# An antibody Fv against the ribonuclease P protein component

The target was the ribonuclease P protein component from Gammaproteobacteria: MSAQTYGKTLRLLSPGDFKQVFDKATFRAPHQHFMLLACSNGLEHPRLGLVISKKNVRHAVNRNRIKRQVREYFRLHQQELPAIDCIFLARRGLDQVDSPTLVKQLQAQFKRLSKKALRDNP

The starting Fv, numbered sequentially along each chain, was: VH: EVQLVQSGAEVKKPGESLKISCKGSGYTVTDHPMHWVRQAPGQRLEWMGSIVFKNGETAYNQKFKDRFVFSLDTSVSTAYLQISSLKAEDTAVYYCARKYVSVLDYWGQGTTVTVSS VL: DIQMTQSPSSVSASVGDRVTITCSASQGISDRLNWYQQKPGKAPKLLIYHADSLMSGVPSRFSGSGSGTDFTLTISSLQPEDFATYYCQYGTYLQRTFGGGTKLEIK

Predicted starting complex, target first:
Amino acid sequence: MSAQTYGKTLRLLSPGDFKQVFDKATFRAPHQHFMLLACSNGLEHPRLGLVISKKNVRHAVNRNRIKRQVREYFRLHQQELPAIDCIFLARRGLDQVDSPTLVKQLQAQFKRLSKKALRDNP
Amino acid sequence: EVQLVQSGAEVKKPGESLKISCKGSGYTVTDHPMHWVRQAPGQRLEWMGSIVFKNGETAYNQKFKDRFVFSLDTSVSTAYLQISSLKAEDTAVYYCARKYVSVLDYWGQGTTVTVSS
Amino acid sequence: DIQMTQSPSSVSASVGDRVTITCSASQGISDRLNWYQQKPGKAPKLLIYHADSLMSGVPSRFSGSGSGTDFTLTISSLQPEDFATYYCQYGTYLQRTFGGGTKLEIK
């Protein structure tokens, strides 16, 4: 397995995958312009799903830009992440955040999410 | 409470085989991959690899790709380590440890394996 | 692969002493560093994860610090039950590497 690829095994693919995370949403890392929702997945790697609605990010060019940025961050940092199923949920105003700022926010919020996941010991 | 209970100590001769069991209780085993770590006398801890209960997927440290086989029986919440063609250098304590998110948080008591002629 | 170098290999100290153990990675690992305690004849016990986060039930005299390549474990006031070997450990889902260990002996 390549350490920095973003293949199907690293993606939430089905509506059921998304539903499970929404229903179990054990770990949350909210931010003004997005939220990270997650639950443990029992695998040896994280998985990512994106929810970026037209209601929250009006123009497709911006939705696609944000998708690429979040996926690229995940691809490059996947080995640093715990084994969680995570949803990136866009909020209003996200399209007005510049790329360097979004990268910093992703780094901060994924770190926060990871620490929360480990504090919830069984 | 979370517990990992391993099978008892083994004394074996070179060329024989053995199978160590590790039974998890107090948690949902399919939510947590199982890891194997060994410690030869006077040596550091050595990660051997892992197995995922959900799908049977294994990962091995390259050093342990030969003669060491991980398996599981989900119906009895048990992971297994099988070692074939035992050698004197396989003398060690073998631990199972469950993975929670990114860390090995609970460990079995260890299984002492002695291989001598 | 990332190598973990621990020092010292052993240390003798008295009850009440402050003890510091160091761990260095061969390349940057951010905060992906854990600390384990192992008493003779026992399985390792996770003390600290993500460089500085204390596991539930671990006494507050234990603390961790560091990021990048250099990390420390500190015991602020050594107790008799702290006699053990301490291991740092780097891990991702692809690699888990333990340091060589530091044996803490009571003087």

All structures and outcomes here were computed rather than measured, with each effect judged by comparing predicted interfaces.

## The heavy-chain loops near P122, G42 and P82

The first mutant, H:R98→K, was predicted to leave binding unchanged (H: and L: mark the antibody's heavy and light chains, and target residues have no prefix). The arginine, at the base of CDR-H3, only grazed P122, and the shorter lysine made no lasting contact. Elsewhere, the light chain picked up R119, while H:Y100 shifted away from A117 and L118 and H:S50 lost its hydrogen bond to E44. These changes may have cancelled out, and the starting design remained the baseline.

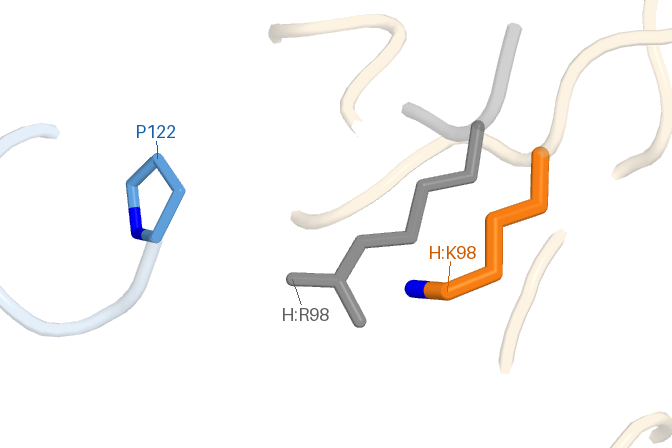
H:R98→K beside P122, with the old side chain in gray, the new one in orange and the target in blue. Throughout, dashed lines are the polar contacts of just the one model drawn; the text counts only contacts that most of the models share.

H:T30→K in CDR-H1 made no appreciable difference to predicted binding. Threonine and lysine both merely brushed G42, so the added charge apparently found no partner. The substitution was not kept.

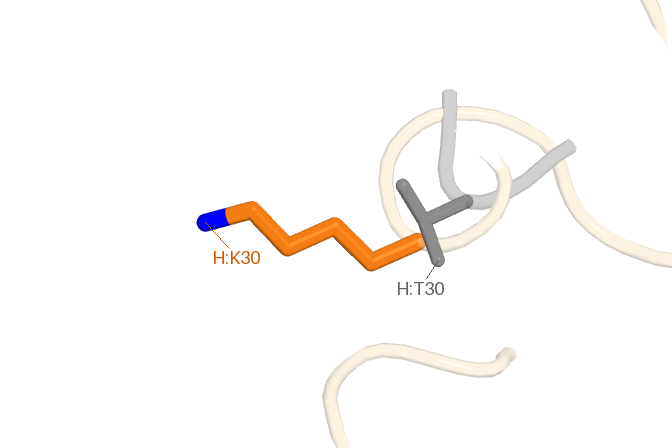
H:T30→K, with no target residue near enough to be drawn.

Back in CDR-H3, H:S102→H was also neutral in the prediction. The serine had rested against P82, whereas the histidine reached L118, which in turn lost its contact with H:V101. The larger side chain seems to have redistributed the packing without adding to it, and the serine stayed.

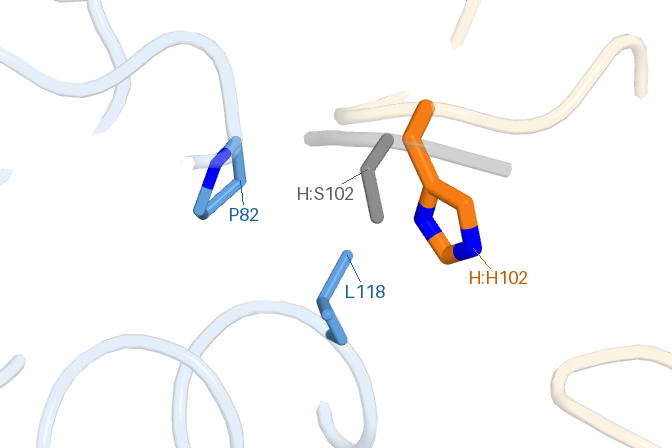
H:S102→H with target residues P82 and L118.

## The light chain along Q78 to E80

With L:R32→F in CDR-L1, modelled binding stayed level with the baseline. The arginine had both lain against E80 and formed a salt bridge with it, and phenylalanine kept only the packing. Exposed salt bridges often gain little over the interactions each charge can make with water, which may be why this one was dispensable. The arginine was retained.

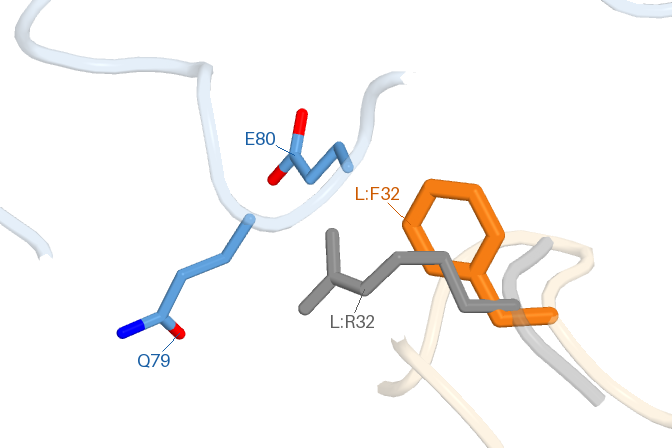
L:R32→F with target residues Q79 and E80.

L:Y93→T in CDR-L3 was predicted to strengthen binding. The tyrosine had spread across E44, H45, P46, Q78 and Q79, with a hydrogen bond to Q78. Threonine gave up most of that surface but stayed against Q79, and its backbone now formed a hydrogen bond with the Q79 backbone. Farther away, H:K54 gained contact with L43, while H:Y100, H:S102 and L:T92 each lost some packing.

A plausible reading is that the bulky ring had held the loop away from the target, and the smaller residue let the main chains pair. A side chain that touches many residues does not necessarily fit them well. This mutant became the baseline.

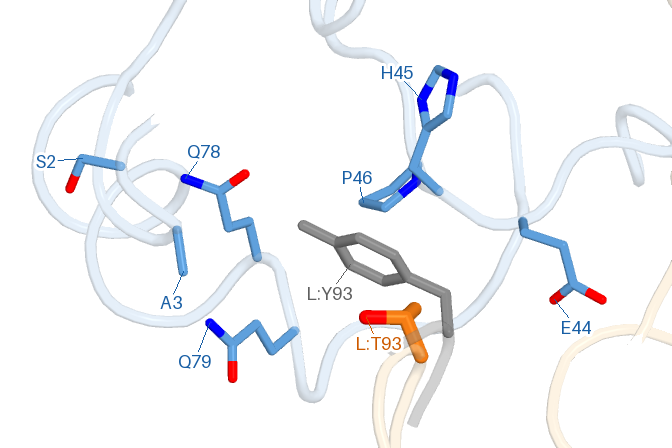
L:Y93→T with target residues including E44, H45, P46, Q78 and Q79.

## CDR-H3 and CDR-H1, from E44 to the target's C terminus

On that background, H:K99→F in CDR-H3 strengthened predicted binding again. The lysine had lain alongside E44 and formed a salt bridge with it. Phenylalanine lost the charge pair, but kept the contact with E44 and extended it to A83. Around it, H:H35 settled against E44 and H:K54 against G42, although the hydrogen bond from H:S50 to E44 disappeared.

Burying a lysine means stripping water from its charge, and the salt bridge may not have repaid that cost. An aromatic ring could fill the space beside A83 without the same penalty. The substitution was carried forward, making the baseline L:Y93→T + H:K99→F.

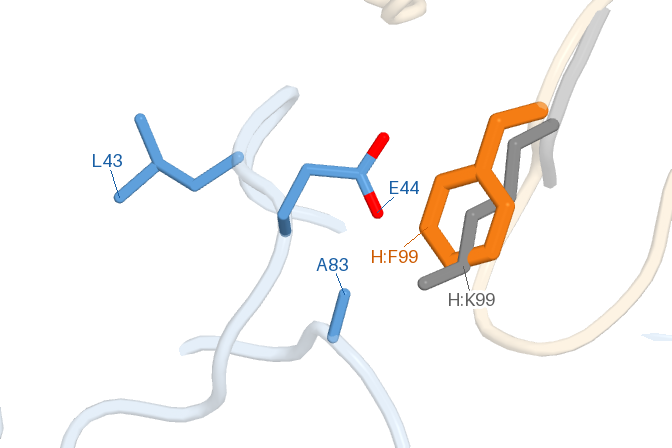
H:K99→F with target residues L43, E44 and A83.

H:S102→T had no clear effect on computed binding and was not adopted. In this baseline the serine only skimmed L118. Threonine made contact with P82, but neighbouring H:V101 lost its contact with I84. As with histidine, a gain at this position came with a loss next door.

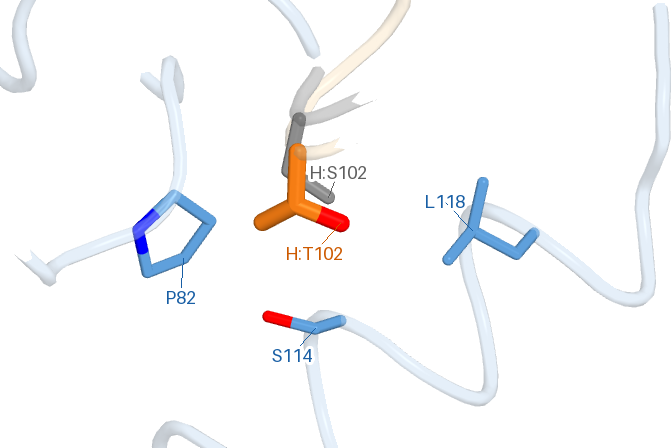
H:S102→T with target residues P82, S114 and L118.

Nor did H:T30→V move predicted binding, so the threonine stayed. Valine has nearly the same shape without the hydroxyl, and it made the same glancing contact with G42. Together with the lysine result, this suggested that the position was too peripheral for its chemistry to matter much.

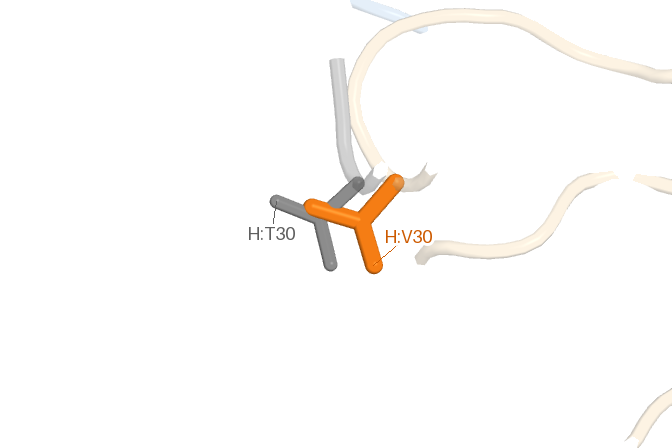
H:T30→V, with no target residue within drawing range.

H:Y100→V in CDR-H3 was predicted to weaken binding. The tyrosine had nestled against S40, L118 and N121 and hydrogen-bonded to the backbone of A117. Valine reached only N121. The losses spread along the loop, as H:R98 and H:D105 gave up hydrogen bonds to N121 and H:V101 came away from I84, and a restored bond from H:S50 to E44 did not compensate.

The long aromatic side chain probably both spanned this part of the target and steadied the loop, although this mutant could not separate the ring's contribution from the hydroxyl's. The baseline kept its tyrosine.

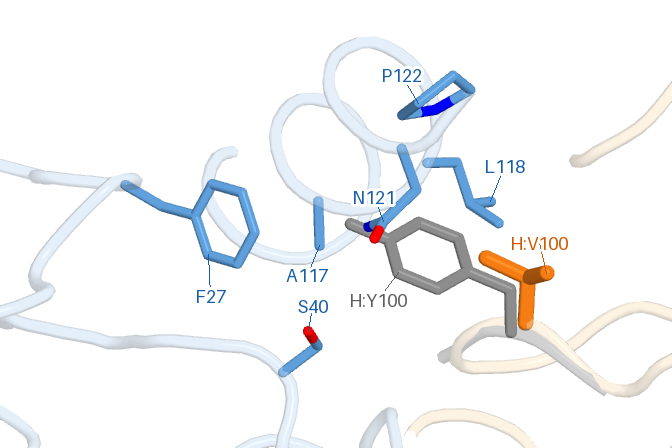
H:Y100→V with target residues F27, S40, A117, L118, N121 and P122.

## Around E80 and N121

For L:R32→Y, the prediction was essentially unchanged binding. In this baseline the arginine touched E80 without a salt bridge, and tyrosine did likewise. CDR-L3 adjusted, with L:T92 trading its packing against Q79 for a hydrogen bond to that residue's backbone and L:T93 reaching E44. These shifts brought no evident net benefit, and the mutant was set aside.

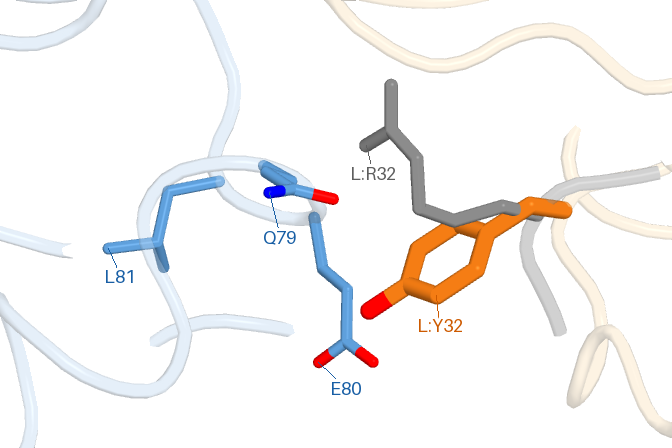
L:R32→Y with target residues Q79, E80 and L81.

H:Y106→V, at the end of CDR-H3, neither strengthened nor weakened modelled binding and was not kept. This tyrosine had only fleeting contact with N121, and valine had no stable contact at all. The same exchange had been costly at H:Y100, presumably because that ring was closely engaged with the target, whereas this one had little to lose.

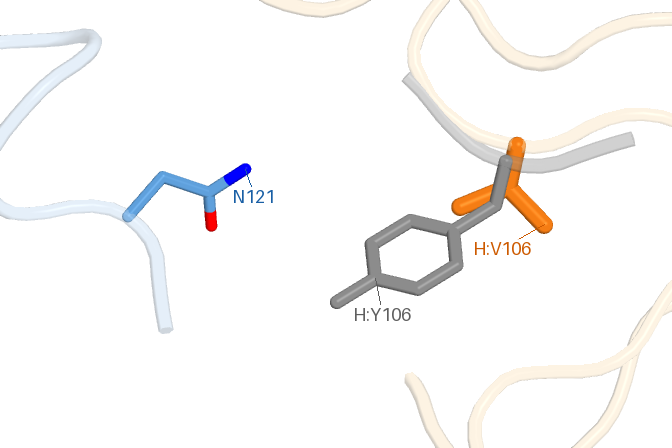
H:Y106→V with target residue N121.

L:R32→H was predicted to bind about as well as the baseline, which again stood. Histidine lay against E80 as arginine had, and no other contacts changed. Phenylalanine, tyrosine and histidine had now each matched arginine, suggesting that a positive charge opposite E80 was optional.

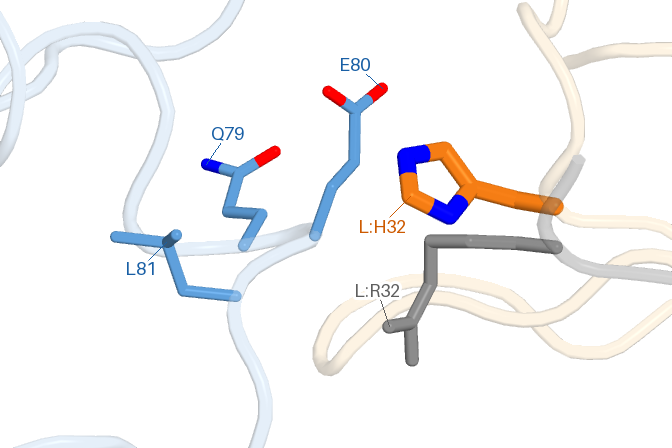
L:R32→H with target residues Q79, E80 and L81.

## CDR-L3 and CDR-H2 behind the contact surface

L:G91→F in CDR-L3 was predicted to strengthen binding. Neither the glycine nor the phenylalanine made sustained contact with the target. Elsewhere, H:S50 regained its hydrogen bond to E44, while L:R96 lost a salt bridge to E44 and H:R98 lost its hydrogen bond to N121. These contacts do not explain the gain. Replacing a flexible glycine with a large ring might have stiffened the loop or filled space within the Fv, but that is conjecture. The substitution joined the baseline.

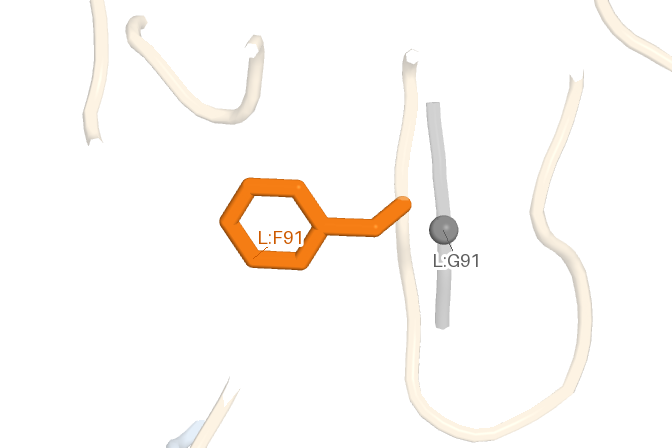
L:G91→F, with no target residue close enough to appear.

H:T58→P in CDR-H2 left expected binding where it was. Neither residue engaged the target, and although H:F99 lost contact with E44, the backbone restriction imposed by proline appeared to be tolerated. It was not carried forward.

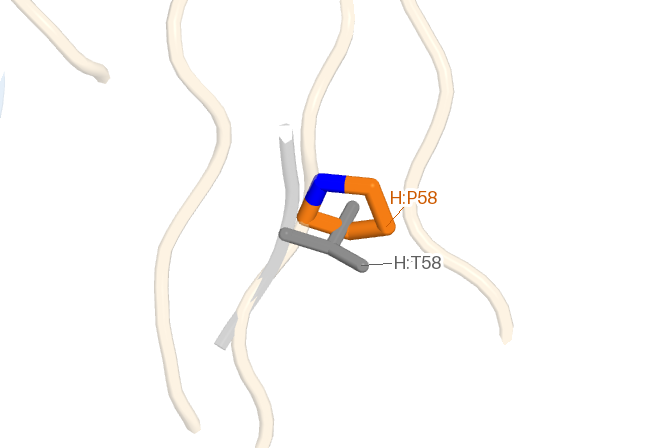
H:T58→P, with no target residue near enough to be shown.

## The whole interface

The best design was L:Y93→T + H:K99→F + L:G91→F, which was predicted to bind far more strongly than the starting Fv.

Its sequence was: VH: EVQLVQSGAEVKKPGESLKISCKGSGYTVTDHPMHWVRQAPGQRLEWMGSIVFKNGETAYNQKFKDRFVFSLDTSVSTAYLQISSLKAEDTAVYYCARFYVSVLDYWGQGTTVTVSS VL: DIQMTQSPSSVSASVGDRVTITCSASQGISDRLNWYQQKPGKAPKLLIYHADSLMSGVPSRFSGSGSGTDFTLTISSLQPEDFATYYCQYFTTLQRTFGGGTKLEIK

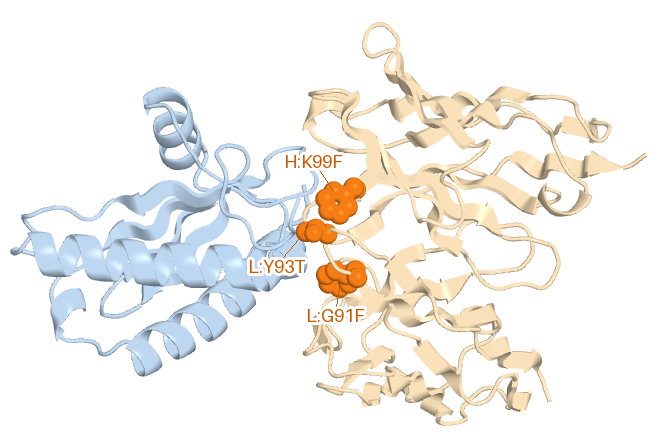
The final complex, with the target in pale blue, the Fv in pale orange and the side chains that differ from the start as orange spheres.

In the final model, CDR-H3 carried much of the interface. H:F99 lay against E44 and A83, and H:Y100 against S40, L118, N121 and P122. H:V101 paired with the A83 backbone amid P82, I84, A117 and L118, and H:V103 and L:Y49 also covered L118. The predictions favored an aromatic ring over lysine at H:99, even beside a glutamate, and a large aromatic over a short branched residue at H:100.

On the light chain, they favored a compact threonine at L:93, whose backbone could pair with Q79, and phenylalanine over glycine at L:91, away from direct contact. H:P33, H:H35, H:S50, H:V52 and H:K54 held the loop from N41 to E44, while L:D31 and L:D52 formed salt bridges with K111 and K115. Like H:V101, H:V103 and L:Y49, these binder residues were never substituted, so their importance rests on the modelled contacts alone.

For this target, the predictions favor close nonpolar packing and backbone hydrogen bonds, and give little reason to preserve the charge pairs from H:99 and L:32. They argue against shortening H:Y100 to valine or keeping a bulky tyrosine at L:93, and they showed nothing to gain from the substitutions tried at H:30, H:58, H:98, H:102, H:106 and L:32.